Q: The target is a phasin family protein from a Latescibacteria bacterium, and the binder is an 86-residue minibinder.

Target: MLGVVRRAVLAGIGAGTLVREKVEELIRRGESEQPKFVRDLFARAEEEKKRMEAKVEEAARRALERLQVATKADIEALSKKIDSLARRRGE

Starting design: MDKSAKEELIVMLLEFQIKLQKLLRALIDDEDFDEELKSIKKMMEKVKSNPKFKEIFKDNPDLKEIFEKFKEVLEMISKDQDILNA

In silico complex, binder last:
């Protein structure tokens, strides 16, 4: 699930970059019959891209926080083992 | 070359981008995306069945590449959903 989402997001961002280039060419060459509509739609596409990027960043942050909690628990478990071994030796 | 048809295709690709980005946000949030997925698939069939767009793709391989990339993303999502629902 998460791996597919990551690949889909990266591919979607790449495709969107290419679409942007084509939109800019269309308008720059004066080939658009409805340039205001195309610009407005492109602006909406850029807004949705930013929203998607924010969600990806938030999800990555949550995943990193989960790893930090697991790492802390592993360190605490190891610390308790070391303390136990030290008490046996009278250290 | 039909300039109006080229603009129509580019507009369709922008609409794909918007819908796909909404779909991906719903996937990340574990929200229902069935209606958006159906909408994107319907738009894809409209592009595939239009002979004007086939001619534009022949003359504009970069536009064809964009369409193929969107198709690949949609297939990734559809395949994963089928596994989850089975």
């Amino acid at each position: 699930m998460l791996g597919v989402v990551r690949r889909a997001v990266l591919a979607g961002i790449g495709a969107g970059t290419l679409v942007r280039e084509k939109v800019e060419e269309l308008i720059r060459r004066g080939e658009s019959e409805q340039p205001k509509f195309v610009r407005d739609l492109f602006a909406r596409a850029e807004e949705e891209k930013k929203r998607m990027e924010a969600k990806v960043e938030e999800a990555a942050r949550r995943a990193l926080e989960r790893l930090q909690v697991a790492t802390k628990a592993d360190i605490e478990a190891l610390s308790k083992k070391i303390d136990s071994l030290a008490r046996r030796r009278g250290e | 070359m039909d300039k109006s048809a080229k603009e129509e295709l580019i507009v369709m690709l922008l609409e794909f981008q918007i819908k796909l980005q909404k779909l991906l946000r719903a996937l990340i949030d574990d929200e229902d995306f069935d209606e958006e997925l159906k909408s994107i698939k319907k738009m894809m069939e409209k592009v595939k069945s239009n002979p004007k767009f086939k001619e534009i793709f022949k003359d504009n391989p970069d536009l064809k590449e964009i369409f193929e990339k969107f198709k690949e993303v949609l297939e990734m999502i559809s395949k994963d959903q089928d596994i989850l629902n089975a």

How does the binder sit?

A: Its first and fourth helices lie against a largely helical, hydrophobic target surface. Binder Arg25, Asp29 and Asp62 add salt bridges to target Glu48, Lys55 and Lys22, respectively. All structures and effects on binding here are computed predictions, not measurements.

Q: What happens in the first trial, with Lys6Arg, Lys22Asp and Leu63Gln in the binder?

A: Lys6 grazes target Glu31, Lys22 rests on target Glu48 near Arg44, and Leu63 meets the target's own Lys22. Predicted binding is sharply reduced. No reliable complex emerges, so the cause is unclear, though Asp22 might repel target Glu48.

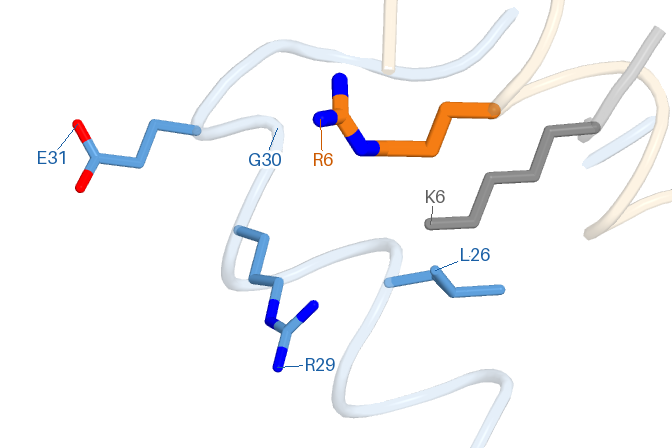
Lys6Arg near target Arg29 and Glu31, with the old side chain gray, the new one orange and target residues blue. The close-ups each come from a single predicted structure, whose polar contacts are dashed; the description keeps to bonds found in a majority of the models.

Q: What about Leu14Ile on the starting design?

A: Leu14 sits among target Val19, Val23, Leu41 and Phe42. The variant is predicted to bind more tightly and becomes the current lead. Ile14 keeps all those partners but Val19. Its branched shape may fit this hydrophobic patch better, but the contacts alone don't explain the gain.

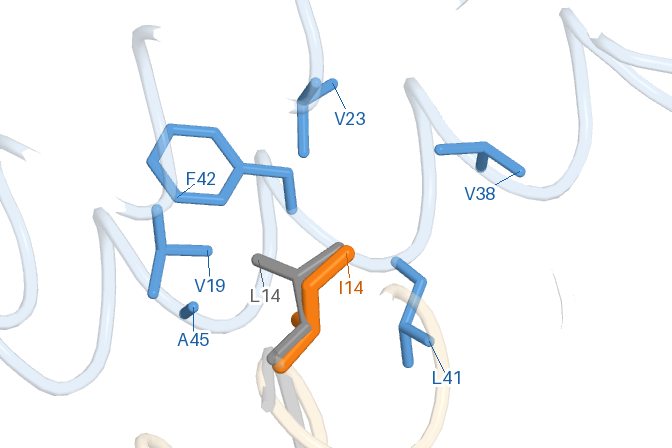
Leu14Ile among target Val19, Val23, Leu41 and Phe42.

Q: And adding Glu7Phe, Gln21Phe and Asp80Ile?

A: Glu7 hydrogen-bonds to target Ser32 and nearby backbone, close to negatively charged Glu33. Gln21 lies against target Glu48, Lys49 and Met52, and Asp80 against target Val4. The trio is expected to enhance affinity and joins the current lead.

Phe7 covers target Glu33, Gln34, Phe37 and Val38. Phe21 additionally reaches target Gly12 and Ile13, and Ile80 adds target Val5. Nonpolar side chains probably suit these greasy surfaces, although no single substitution can take the credit.

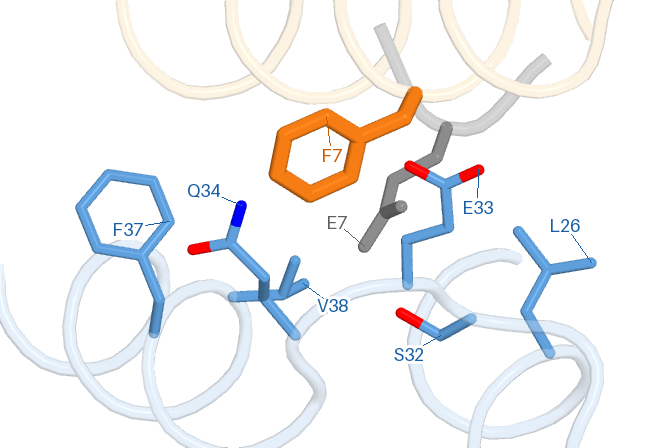
Glu7Phe beside target Glu33, Phe37 and Val38.

Q: How do Val11Ile, Lys22His and Lys69Tyr fare?

A: Val11 touches target Phe37 and Leu41, Lys22 target Glu48, and Lys69 target Leu18. This variant badly underperforms the current lead in silico. Its placement on the target is too uncertain to show why.

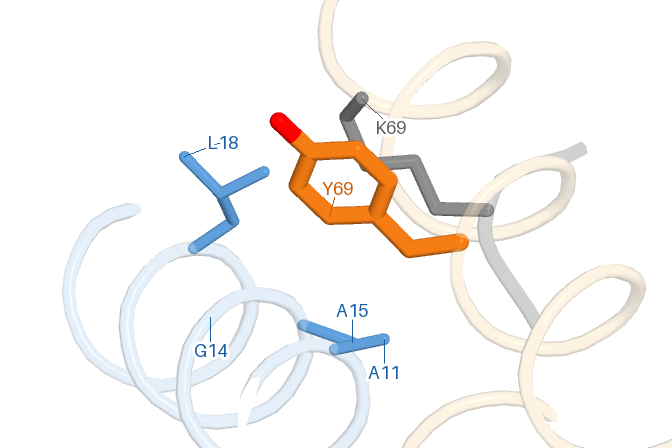
Lys69Tyr near target Ala15 and Leu18.

Q: What do Ile18Thr and Phe21His do?

A: Ile18 contacts target Arg44 and Ala45, while Phe21 bridges the target's Ile13 and Met52 regions. The pair is predicted to be harmful. Thr18 meets target Ala45 and Glu48, and His21 loses target Gly12 and Ile13. The smaller, more polar residues likely bury less hydrophobic surface.

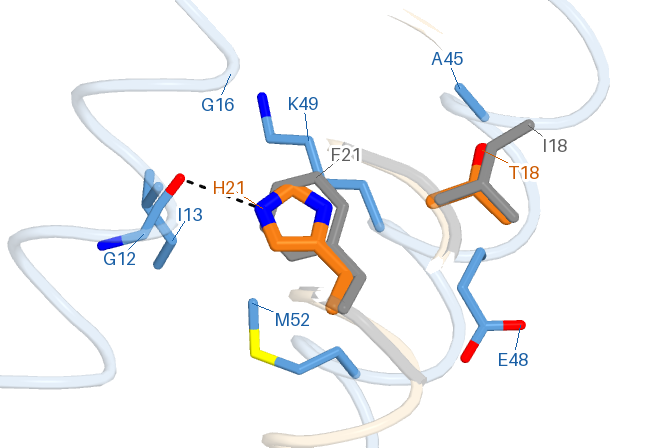
Phe21His and Ile18Thr with target Gly12, Ile13, Ala45 and Met52.

Q: What about Phe7Asn, Gln17Leu and Met76Leu?

A: Phe7 covers the target's Phe37 patch, Gln17 touches target Gly16, Val19 and Ala45, and Met76 meets target Ala8 and Ala11. Predicted binding is reduced. Leu17 gains target Phe42 and Leu76 trades target Ala11 for Arg7, but Asn7 holds only target Glu33. Losing the ring's packing is a plausible cause.

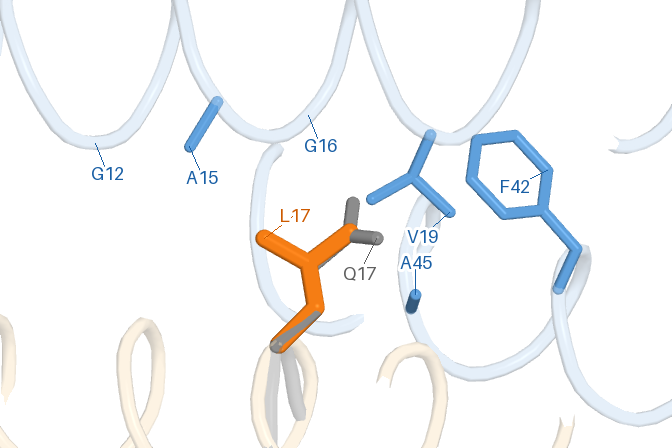
Gln17Leu among target Gly16, Val19, Phe42 and Ala45.

Q: And Phe7Leu with Leu24Ile?

A: Phe7 lies on that same patch, and Leu24 on target Ala8 and Val9. The design is predicted to bind far more weakly. Leu7 leaves the patch for target Pro35, while Ile24 exchanges target Ala8 for Met52. Hydrophobicity alone may be insufficient at position 7, though Ile24 could share the blame.

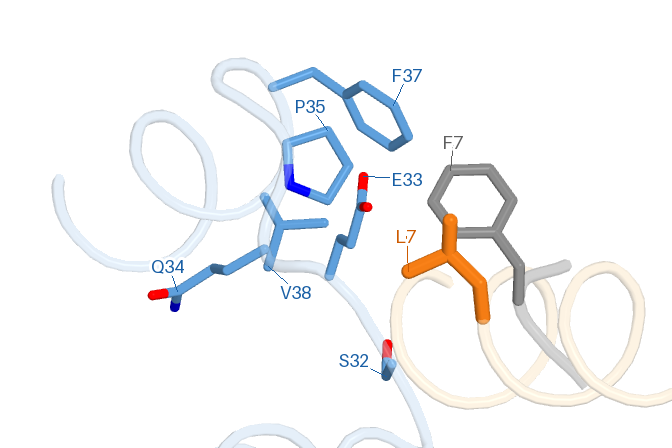
Phe7Leu near target Pro35, Phe37 and Val38.

Q: What does Lys79Glu do alone?

A: Lys79 has no lasting contact with the target. Predicted binding is essentially unchanged, so the current lead stands. Glu79 only brushes target Val4, suggesting a position too peripheral for charge to matter.

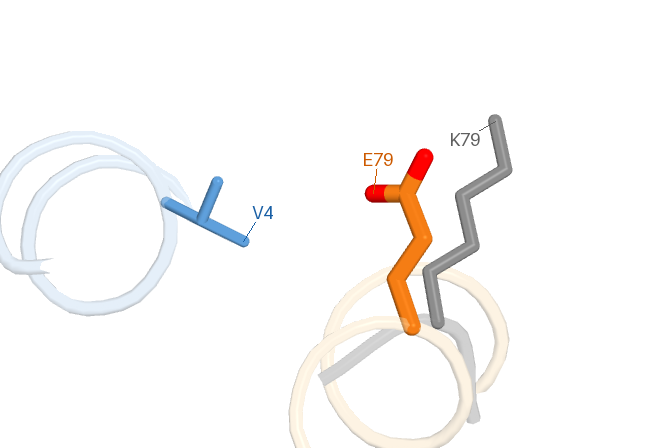
Lys79Glu beside target Val4.

Q: How about Phe7Asn, Leu24Ile and Asp29Ala?

A: Phe7 and Leu24 occupy their hydrophobic patches, and Asp29 pairs with target Lys55. The combination is expected to reduce affinity greatly. Asn7 hardly reaches the target, Ile24 adds target Met52, and Ala29 loses the salt bridge. Lost packing and lost charge pairing may both contribute.

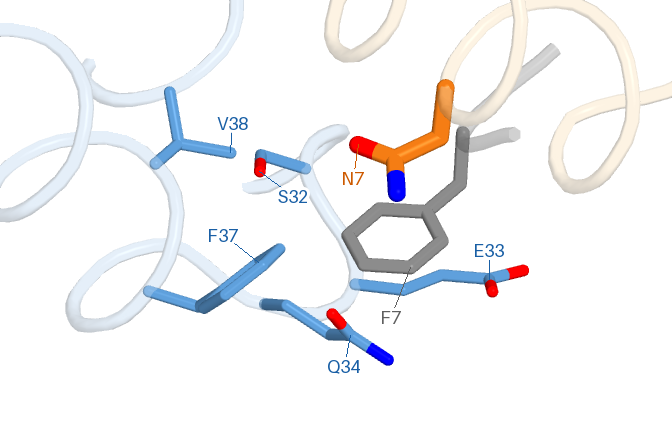
Phe7Asn near target Glu33, Phe37 and Val38.

Q: What comes of Met1Ser and Lys6Val?

A: Binder Met1 has no steady partner, and Lys6 just skims target Leu26. Predicted binding is improved, making this the current lead. Both new residues make only glancing contact, but binder Lys3 now meets target Glu31, and binder Ser4 gains a backbone hydrogen bond to target Glu33. The benefit may be indirect, through the seating of the helix's start.

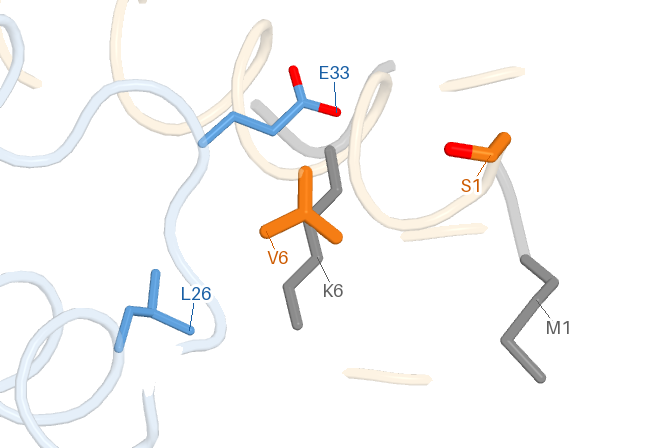
Lys6Val and Met1Ser with target Leu26 and Glu33.

Q: And Met76Leu by itself?

A: Met76 rests on target Ala8 and Ala11. The substitution is predicted to be harmless, but brings no gain and isn't kept. Leu76 touches target Val4, Arg7 and Ala8, apparently offering equivalent packing.

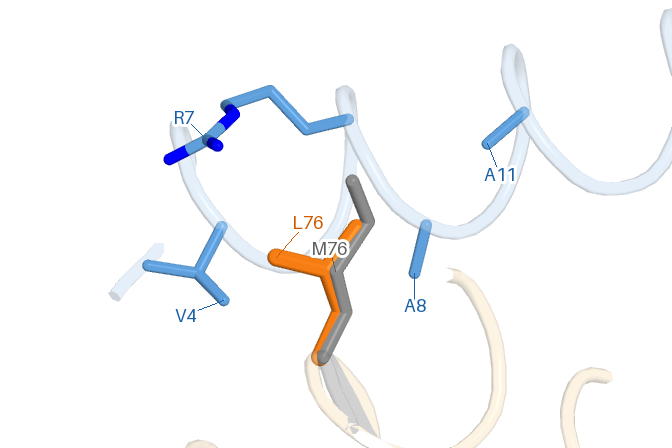
Met76Leu among target Val4, Arg7, Ala8 and Ala11.

Q: What about Ile83Met?

A: Ile83 contacts target Met1. Predicted binding stays about the same, and the current lead remains. Met83 keeps that partner, so either nonpolar side chain seems adequate.

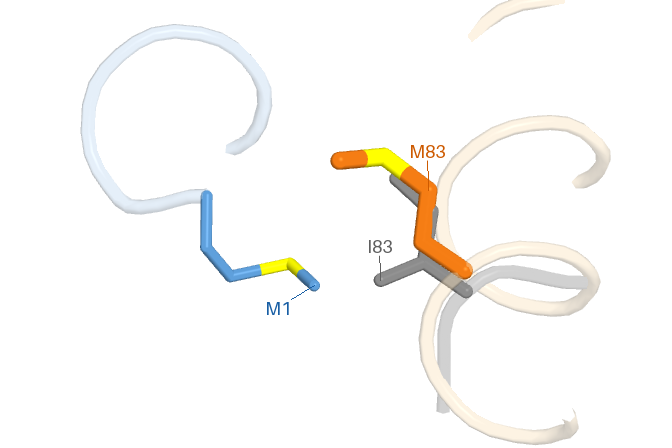
Ile83Met beside target Met1.

Q: How do Arg25Ala and Ile28Val compare?

A: Arg25 forms a salt bridge with target Glu48 and lies along Arg51, Met52 and Lys55, while Ile28 touches the latter two. The variant underperforms in silico. Ala25 loses target Glu48 and Arg51, and Val28 swaps target Met52 for Val56. Shortening these side chains probably costs both charge pairing and packing.

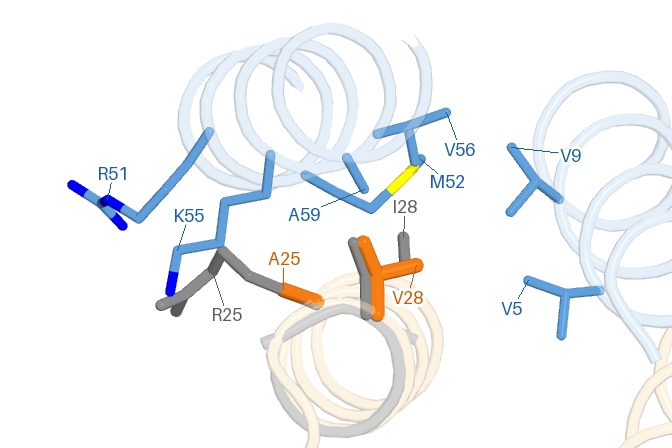
Ile28Val and Arg25Ala near target Arg51, Met52, Lys55 and Val56.

Q: What happens with Asn60Tyr, Glu68Asp and Lys69Tyr?

A: Asn60 grazes target Lys22, Glu68 has no regular partner, and Lys69 now rests on target Ala15. Predicted binding is about level, and none is carried forward. Tyr60 meets target Leu26 and hydrogen-bonds to Glu31, Asp68 stays unengaged, and Tyr69 covers target Gly14, Ala15 and Leu18. Losses elsewhere, including binder Ser4's hydrogen bond, may offset these gains.

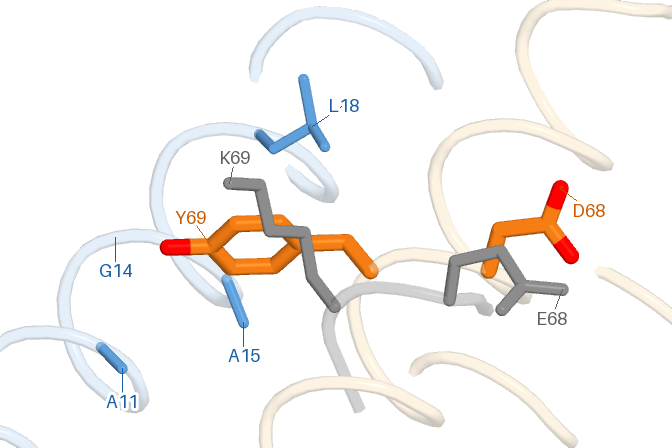
Lys69Tyr and Glu68Asp with target Gly14, Ala15 and Leu18.

Q: And Lys79Glu together with Ile83Met?

A: Lys79 lacks a steady contact, while Ile83 meets target Met1. The pair is predicted to be neutral, leaving the current lead in place. Glu79 settles against target Val4 and Met83 retains target Met1, consistent with a tolerant edge.

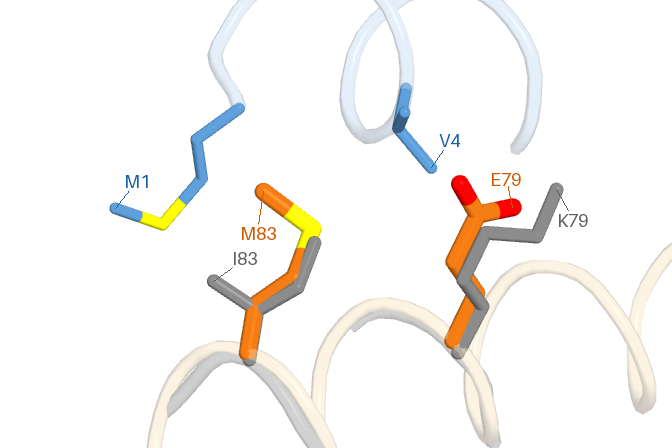
Ile83Met and Lys79Glu beside target Met1 and Val4.

Q: What does Lys69Tyr do on its own?

A: Lys69 touches target Ala15. The variant is predicted to bind more weakly. Tyr69 adds target Ala11 and Leu18, hydrogen-bonding to Ala11's backbone, but binder Ser4, Glu65 and Val73 each lose a contact. Accommodating the ring may shift the binder.

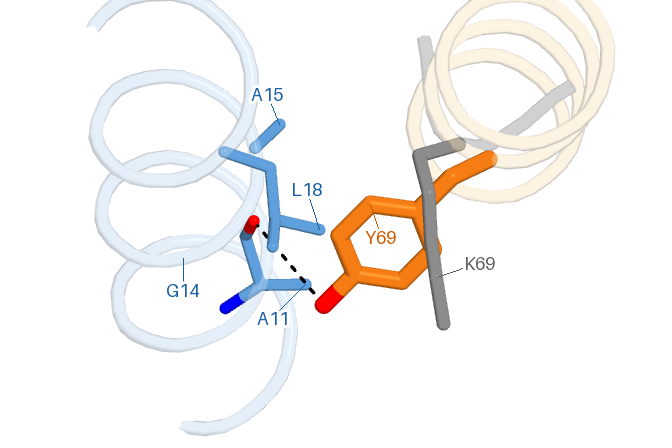
Lys69Tyr with target Ala11, Ala15 and Leu18.

Q: And Asp62Pro, Lys69Tyr and Lys79Glu combined?

A: Asp62 pairs with target Lys22 near Glu25, Lys69 meets target Ala15, and Lys79 is unengaged. The set is expected to reduce affinity. Pro62 loses the salt bridge, Tyr69 again bonds to target Ala11, and Glu79 stays free. Since tyrosine alone is predicted to be harmful, proline's share is uncertain.

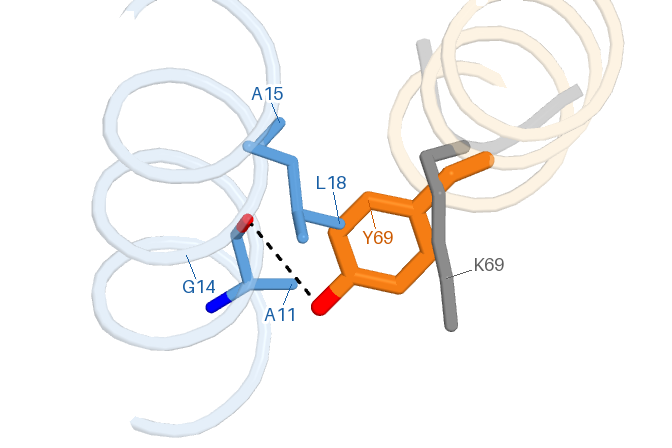
Lys69Tyr near target Ala11, Gly14 and Ala15.

Q: Which design comes out best overall?

A: The one carrying Met1Ser, Lys6Val, Glu7Phe, Leu14Ile, Gln21Phe and Asp80Ile. It is predicted to bind far more tightly than the start, with a confidently modelled interface.

Final design: SDKSAVFELIVMLIEFQIKLFKLLRALIDDEDFDEELKSIKKMMEKVKSNPKFKEIFKDNPDLKEIFEKFKEVLEMISKIQDILNA

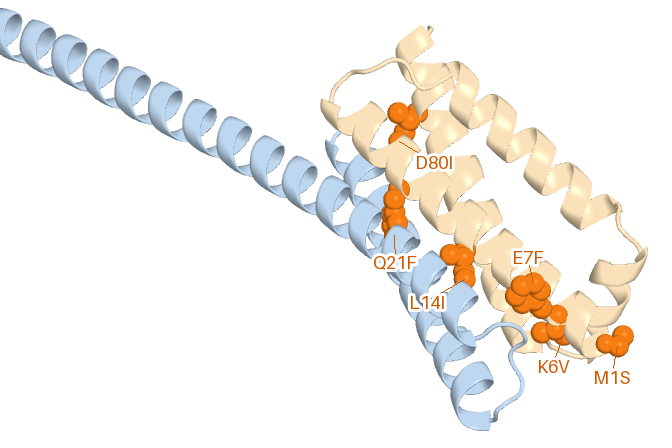
The final complex, with the target pale blue, the binder pale orange and side chains that differ from the start as orange spheres.

Q: What does this target want from a binder?

A: The predictions favor a hydrophobic face across two helices. On the binder's first helix, that means aromatic Phe7 against target Phe37 and Val38, Ile14 against target Leu41 and Phe42, and Phe21 between target Ile13 and Met52, supported by binder Ile18, Leu24 and Ile28. On the fourth, nonpolar Ile66, Phe70, Val73, Met76 and Ile80 follow the target from Val19 to Val4. The favored design also has small residues at positions 1 and 6 and keeps salt bridges from Arg25, Asp29 and Asp62. Among the gains, only Ile14's is isolated.

Binder positions 76, 79 and 83 tolerate the alternatives tried. The predictions disfavor tyrosine alone at 69, despite its extra contacts, and combinations that remove either ring at 7 or 21, replace binder Lys22 or break those salt bridges.